Variants of a minibinder against a Staphylococcus MepB family protein

Target, a MepB family protein from Staphylococcus: MITINNNSNSLFNKLKETKLAFSFEALNIENWNQAYEAINFMFNHVTFKSRLARKTPKKRGYFVAIWRKNDQGNNVPFNYDEMEDKLVINILDGVKKGQFIFQKEILMRKNILSSEKQKGKMAFRVYPSWEKDLNKTAKLTQKWQLDYFVDLSYDVDEQKLIELYT

Starting binder: SKEEIKEEIEKVVGALQELIFREDLTAEESQERLNIIKEEFEKLVELLKDDPKYQESLEDSEQGFNEFQKYLKEDIAEIKKAEEEAKQ

Co-folded model of the target and the binder:
Amino acid sequence: MITINNNSNSLFNKLKETKLAFSFEALNIENWNQAYEAINFMFNHVTFKSRLARKTPKKRGYFVAIWRKNDQGNNVPFNYDEMEDKLVINILDGVKKGQFIFQKEILMRKNILSSEKQKGKMAFRVYPSWEKDLNKTAKLTQKWQLDYFVDLSYDVDEQKLIELYT
Amino acid sequence: SKEEIKEEIEKVVGALQELIFREDLTAEESQERLNIIKEEFEKLVELLKDDPKYQESLEDSEQGFNEFQKYLKEDIAEIKKAEEEAKQ
Repeated sequence: MITINNNSNSLFNKLKETKLAFSFEALNIENWNQAYEAINFMFNHVTFKSRLARKTPKKRGYFVAIWRKNDQGNNVPFNYDEMEDKLVINILDGVKKGQFIFQKEILMRKNILSSEKQKGKMAFRVYPSWEKDLNKTAKLTQKWQLDYFVDLSYDVDEQKLIELYT
Repeated sequence: SKEEIKEEIEKVVGALQELIFREDLTAEESQERLNIIKEEFEKLVELLKDDPKYQESLEDSEQGFNEFQKYLKEDIAEIKKAEEEAKQ
């Protein structure tokens, strides 16, 4: 069994305390985006990509990179077919912690993943439920993102957690 | 070599990304660093722009640069706003 020793691991360990019965399977540390603790893994036959988002100074929300190297060695966004089934964005900010567990379908609908018509994004911001006083654009972004968010700071909504991980 | 220039372009795009996380800069200092990074990026791109072999690579690098530049410009605007509020 391969284990990780990074900041994200504290959040995954908390999941083991829930009814989810979480465990890593086929854990792989990515060669790129290591500043965001980039890993891939499987759980219950679902494939996951994971990142730890980073806080930026004097700005709301948390920033995360999700790019790959193409055959020419350039950083490019992921497309739908090559993306894992789900993307976990870990947030660890003192006592505030949580996870976004996005399906790749929503990432496609929000133009984060590349399509035939439009290149996706190499990075984006996430806005956990505790982010307040957001501008209009960030509020709209937070609104759709919170459907995929589980607060892990204190008591955990285990039903939502199970729904998002399965 | 042209491959070395391509690698340097990616380092410059990386440097732009990391500038977003600097906690110790004023809005003016951040803008100055952005201008320097942008000038370097443009000089390196100029060295490869006429070679069809690198055209797709340059388009990808330019997209990445523009995307991170957008995030940095937004951050600079927020820093400027905070600096103005602190003066009152």

All structures and changes in binding described here are computed predictions, not experimental observations.

1. If the starting binder acquires F to W at position 21 and S to Q at position 61, which way does binding move? Prediction: Downward, most likely. Binder F21, in helix 1, rests against target Y36, R54, T56 and F63, while S61, in helix 3, only grazes target N74. The variant cannot be placed reliably on the target. Tryptophan may be too bulky here, but either mutation could be responsible, and neither is kept.

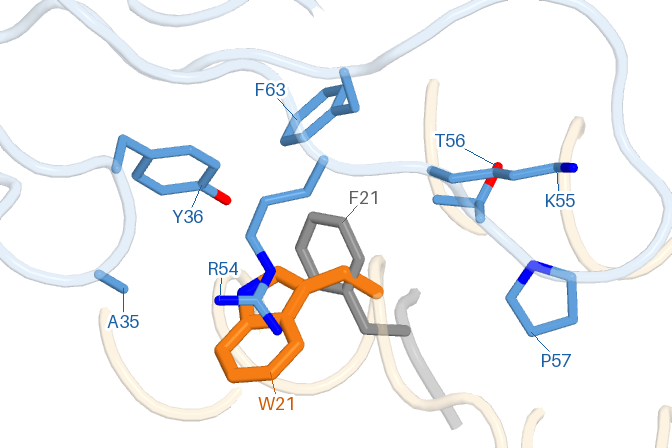
F to W at position 21, with the old side chain gray, the new one orange, and target residues including Y36, R54, T56 and F63 blue. Throughout, dashed lines are the polar contacts of just the one model drawn; some don't hold up in repeat predictions, and the text doesn't count them.

2. Would a variant with E to P at position 23, Q to I at position 63 and D to P at position 75 bind better or worse than the start? Prediction: Worse. Binder loop residue E23 lies against target P57. In helix 3, Q63 hydrogen-bonds to the backbone of target G120, and D75 forms a salt bridge with target R125. The new contacts are uncertain, but isoleucine cannot make that hydrogen bond, and proline removes the charge and may distort the helix. The starting design stays.

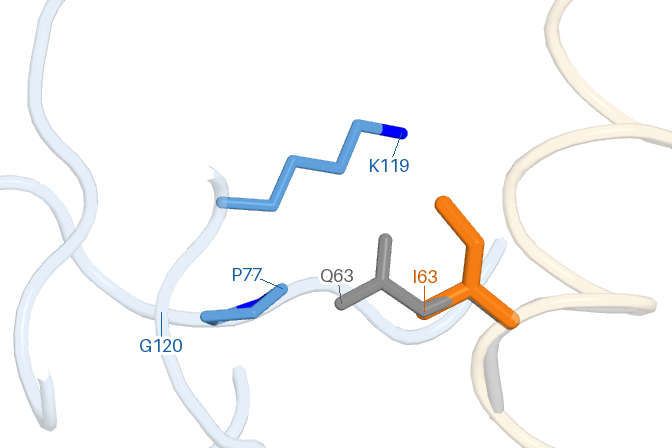
Q to I at position 63, overlaid on the starting complex beside target P77, K119 and G120.

3. After Q to F at position 17, does the binder hold the target more or less avidly? Prediction: Far more avidly, it seems. Binder Q17, in helix 1, hardly reaches target Y36, A65 and W67, whereas phenylalanine settles against target Y36, W67 and A123. A few contacts shift elsewhere, but the likely explanation is that a nonpolar ring covers this aromatic patch better than a polar amide. This becomes the best design so far.

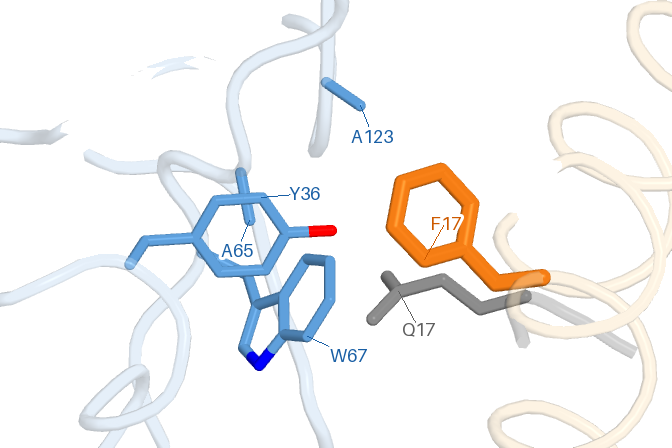
Q to F at position 17, with target Y36, A65, W67 and A123.

4. Does a variant with E to R at position 74 bind more tightly than the best design so far? Prediction: No; modelled binding is much weaker. Binder E74, in helix 3, forms a salt bridge with target K59. No dependable structure emerges for the variant, but reversing the charge probably turns attraction into repulsion. E74 is retained.

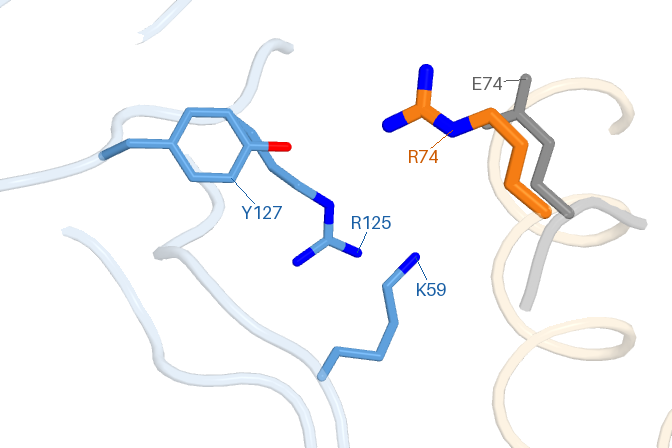
E to R at position 74, with target K59, R125 and Y127.

5. What do E to Q at position 10, D to A at position 60 and Y to E at position 71 do to affinity? Prediction: They raise it. Binder Q10 hydrogen-bonds to target K69 and the G73 backbone, replacing bonds to N74 and N75. Binder A60 gives up a hydrogen bond to target N70 and a salt bridge to K119. Binder E71 loses tyrosine's bond to the target A123 backbone, but still touches F63 and adds salt bridges to K59 and R125. That charge pairing may outweigh the losses, though no mutation is tested alone. All three are carried forward.

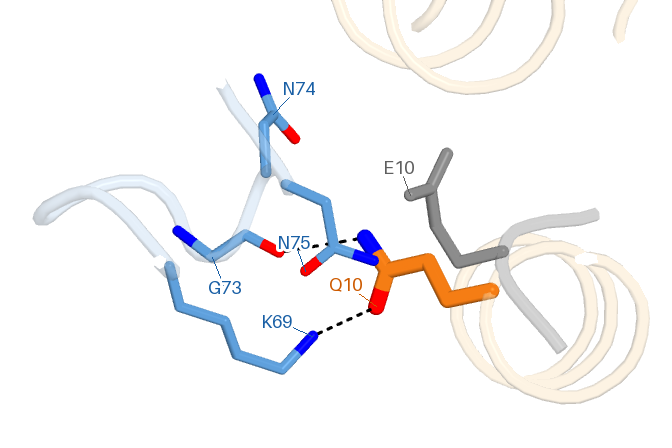
E to Q at position 10, with target K69, G73, N74 and N75.

6. Would a variant with E to V at position 18, G to S at position 64 and F to W at position 68 bind less well than the best design so far? Prediction: Yes, much less well. Binder E18 pairs with target R54, G64 just brushes target M122, and F68 leans on target W67 and M122. How the variant sits is unclear. Valine cannot keep the salt bridge, and the two larger side chains may crowd target M122. None is kept.

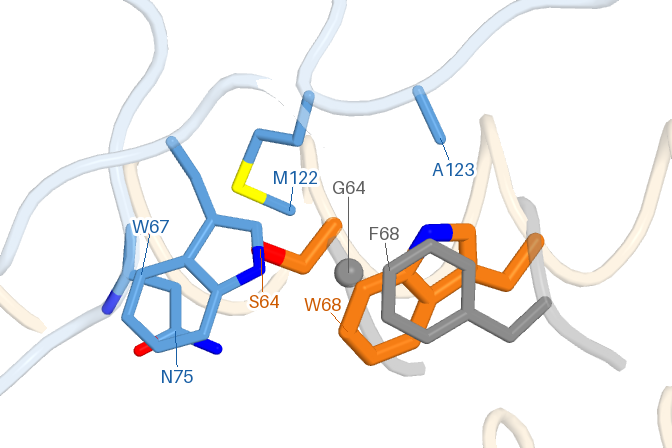
F to W at position 68 and G to S at position 64, with target W67, N75, M122 and A123.

7. If the best design so far acquires F to V at position 17 and E to Q at position 71, which way does binding move? Prediction: Sharply downward, most likely. Binder F17 now spans target Y36, F63, A65 and W67, while the shorter valine makes no lasting contact. Binder Q71 still meets target F63 but, being neutral, loses the salt bridges to K59 and R125. Both losses plausibly matter, and the variant is set aside.

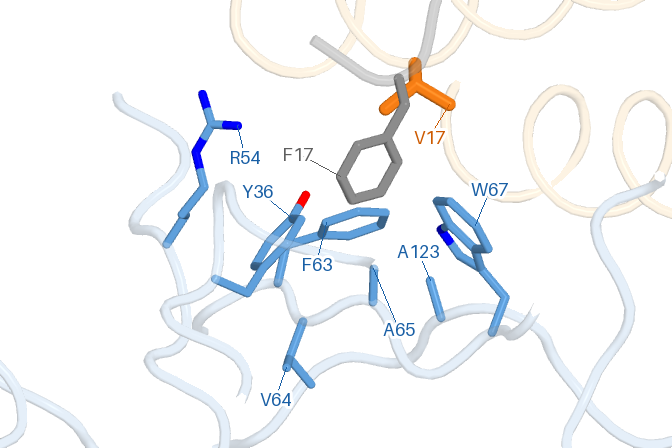
F to V at position 17, with target residues including Y36, F63, A65 and W67.

8. Would a variant with A to T at position 60 and D to Y at position 75 bind better or worse than the best design so far? Prediction: Better. Both old helix 3 residues make only glancing contact at this stage. Binder T60 hydrogen-bonds to the backbone of target N75 and touches V76. Binder Y75 lies along target T56, K58 and K59 and bonds to the K58 backbone. Either or both may help by filling loose parts of the interface, and both are carried forward.

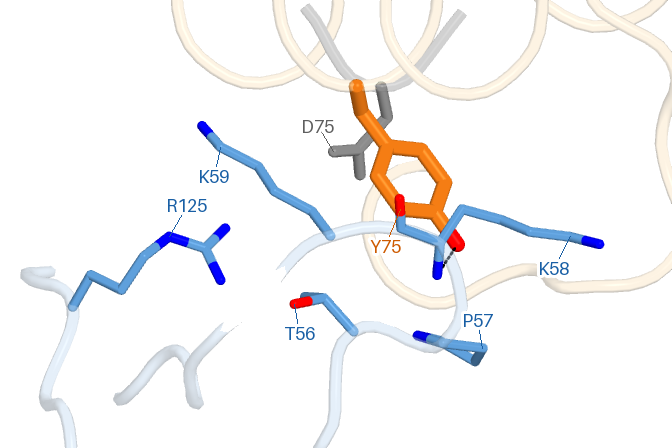
D to Y at position 75, with target T56, P57, K58, K59 and R125.

9. After T to Q at position 60, does the binder hold the target more or less avidly? Prediction: Much less avidly, it seems. Glutamine touches target N74 and V76 but loses the bond to the N75 backbone. Binder E56 also loses its hydrogen bond to target N70, and binder F17 its contact with target A65. The longer side chain may fit poorly against this target loop and displace other contacts. T60 stays.

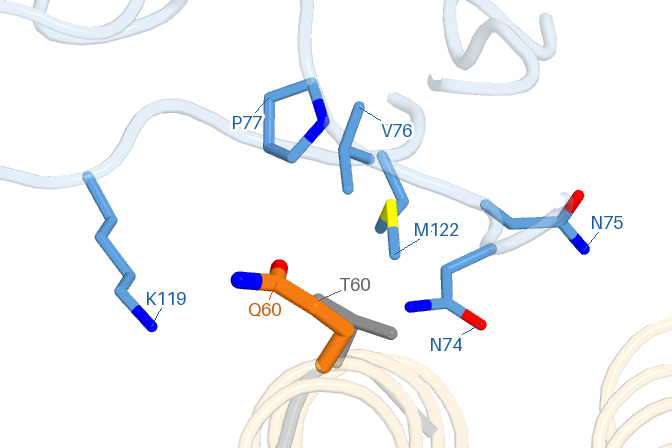
T to Q at position 60, with target residues including N74, N75 and V76.

10. Does a variant with K to T at position 6, Q to N at position 10 and T to S at position 60 bind more tightly than the best design so far? Prediction: No; computed binding is weaker. Binder T6 touches target G73 and N74 but lacks lysine's hydrogen bonds to Q72 and N74. Binder N10 trades a bond to target K69 for one to the N75 backbone. Binder S60 still meets target V76 but loses its bond to N75. The shorter side chains may together grip this region less well, and none is kept.

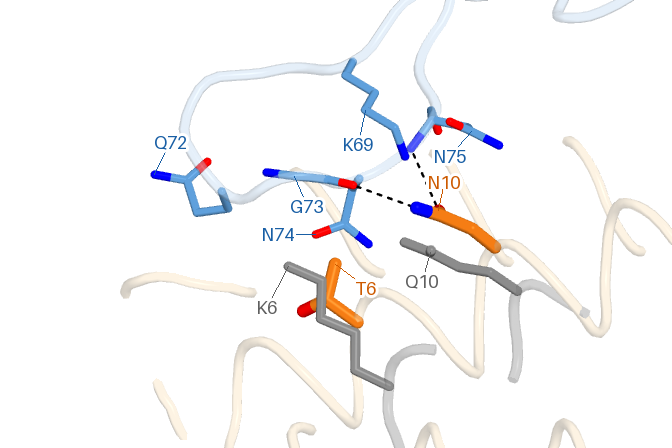
Q to N at position 10 and K to T at position 6, with target K69, Q72, G73, N74 and N75.

11. What do K to R at position 6, E to D at position 23 and E to N at position 71 do to affinity? Prediction: They lower it greatly. Beforehand, binder K6 bonds to target Q72 and N74, E23 rests on target P57, and E71 pairs with target K59 and R125. The variant's placement is unreliable. Only the mutation at position 71 removes a charge, making it a plausible but unproven cause. The variant is dropped.

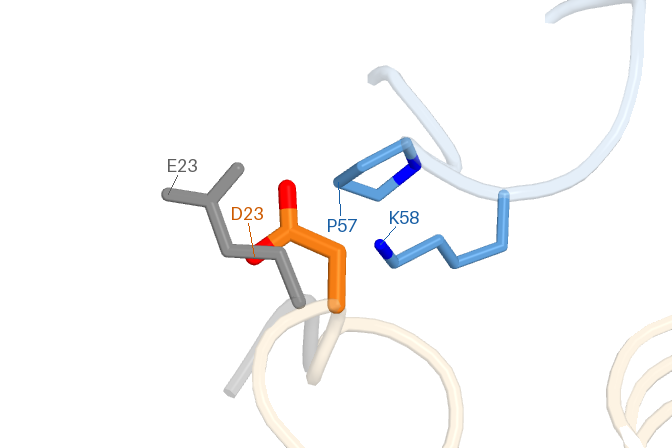
E to D at position 23, overlaid on the earlier complex beside target P57 and K58.

12. Would a variant with F to W at position 17 and G to V at position 64 bind less well than the best design so far? Prediction: Yes, far less well. Binder F17 nestles among target Y36, F63, A65 and W67, and G64 lies close to target M122. Both mutations add bulk and may overfill the interface, although there is no trustworthy structure of the variant to show it. Neither is kept.

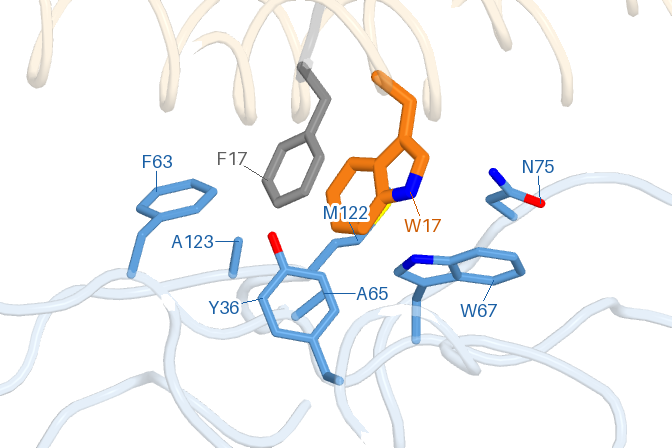
F to W at position 17, with target residues including Y36, F63, A65 and W67.

13. If the best design so far acquires I to L at position 79, which way does binding move? Prediction: Steeply downward, most likely. Binder I79, in helix 3, touches target K58, while leucine finds no stable contact. Binder Y75 also shifts toward target P57, losing its contact with T56 and its bond to the K58 backbone. Side-chain branching may matter, but these contacts do not fully explain so large an effect. I79 stays.

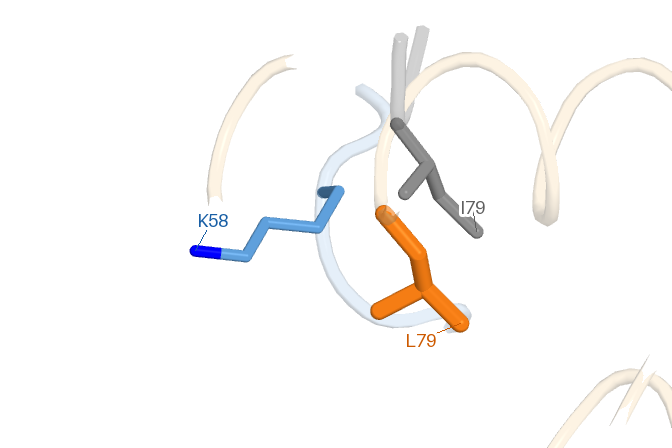
I to L at position 79, with target K58.

14. Would a variant with Y to I at position 75 bind better or worse than the best design so far? Prediction: Better. Isoleucine gives up tyrosine's hydrogen bond to the backbone of target K58 and fits against T56, P57 and K59, while binder A82 now reaches target K58. A compact nonpolar side chain may let helix 3 sit more snugly on this loop. I75 is carried forward.

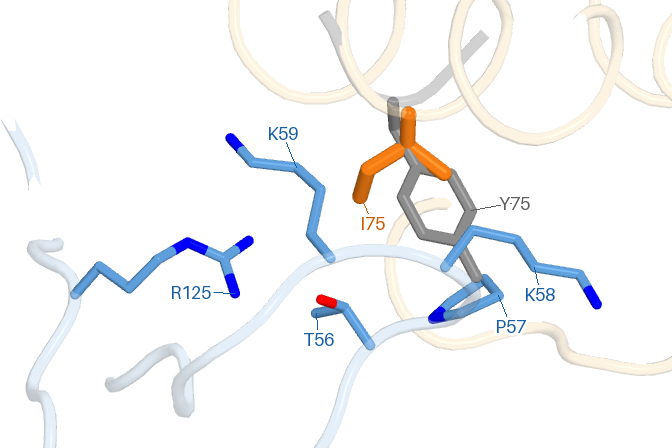
Y to I at position 75, with target T56, P57, K58, K59 and R125.

15. After T to N at position 60, does the binder hold the target more or less avidly? Prediction: Apparently neither; binding looks unchanged. Threonine's bond to the backbone of target N75 gives way to light contact with N74, N75, V76 and M122. That bond therefore seems dispensable, and glutamine's poor result may owe more to its length. T60 stays.

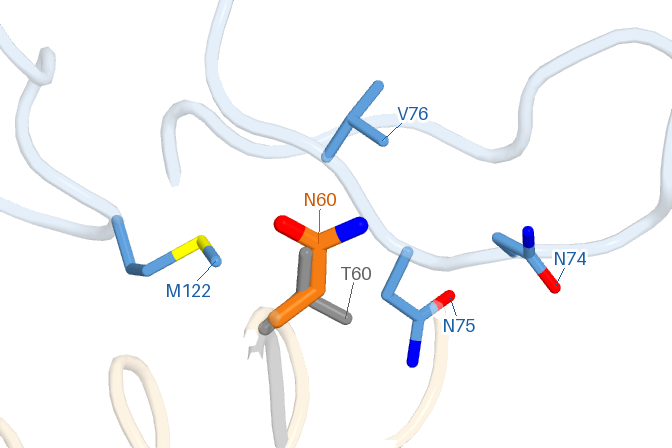
T to N at position 60, with target N74, N75, V76 and M122.

16. Does a variant with E to V at position 71 bind more tightly than the best design so far? Prediction: No; modelled binding is weaker. Valine keeps the contact with target F63 but loses the salt bridges to K59 and R125. Because this mutation comes alone, it supports the inference that negative charge is valuable here. E71 is retained.

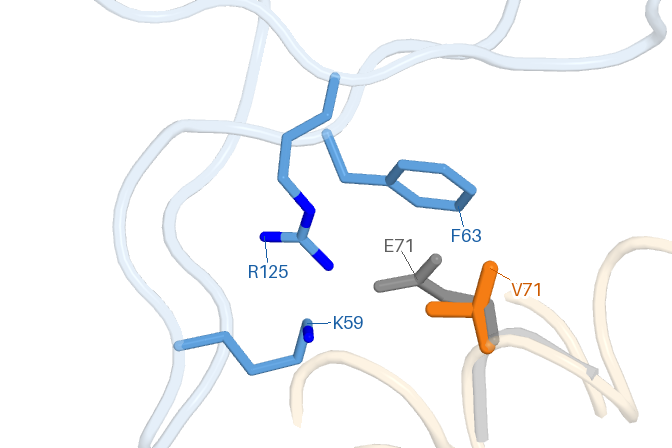
E to V at position 71, with target K59, F63 and R125.

17. What do F to V at position 17 and Q to W at position 63 do to affinity? Prediction: They lower it greatly. Binder V17 only skims target Y36, where phenylalanine covers Y36, F63 and A65. Binder W63 spreads over target P77 and K119 through M122, but loses the hydrogen bond to the G120 backbone. V17 also appears in variant 7, which makes it the likelier cause, though tryptophan's own effect is unknown. Neither is kept.

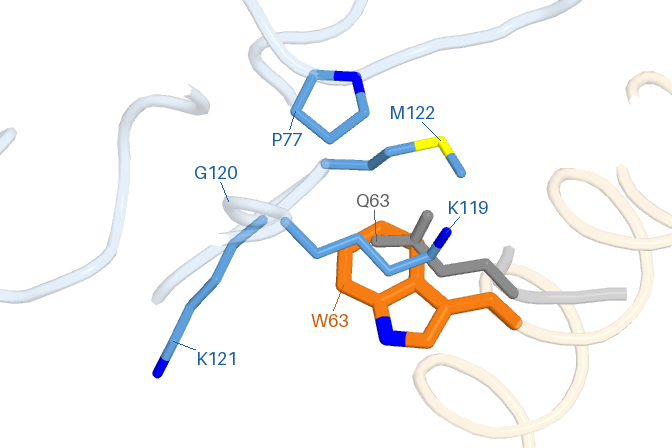
Q to W at position 63, with target P77, K119, G120, K121 and M122.

The best design overall is variant 14, which is predicted to bind far better than the start and has a confidently modelled interface. It carries E to Q at position 10, Q to F at position 17, D to T at position 60, Y to E at position 71 and D to I at position 75.

Final binder: SKEEIKEEIQKVVGALFELIFREDLTAEESQERLNIIKEEFEKLVELLKDDPKYQESLETSEQGFNEFQKELKEIIAEIKKAEEEAKQ

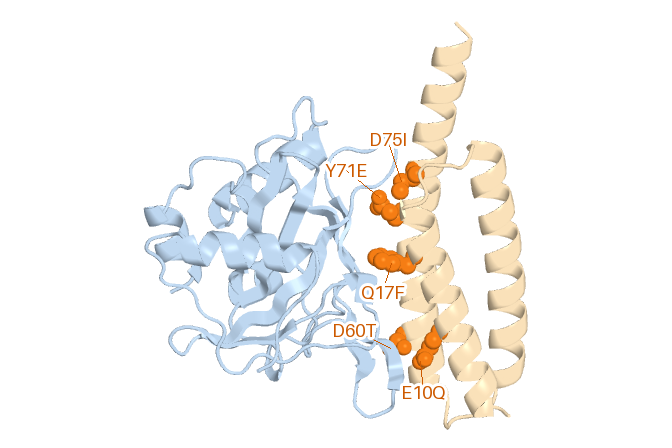
The final complex, with the target pale blue, the binder pale orange, and side chains that differ from the start as orange spheres.

Against this target, the predictions favor a nonpolar center flanked by acidic side chains. Phenylalanine at binder position 17 gives the clearest single gain, and together with binder I20, F21 and F68 it covers the surface around target Y36, F63, A65 and W67. Glutamates at binder positions 71 and 74 pair with target K59, the first also with R125, while binder E18 pairs with target R54.

Along the target's loops, the predictions favor isoleucine at binder positions 75 and 79 and a modestly sized residue, threonine or asparagine, at 60. Binder K6, Q10 and Q63 supply hydrogen bonds, though their separate contributions are untested. The predictions argue against positive charge at 74, loss of charge at 71, glutamine at 60 and leucine at 79. With less certainty, because these mutations come with others, they also disfavor valine or tryptophan at 17, extra bulk at 21, 64 or 68, and proline in helix 3.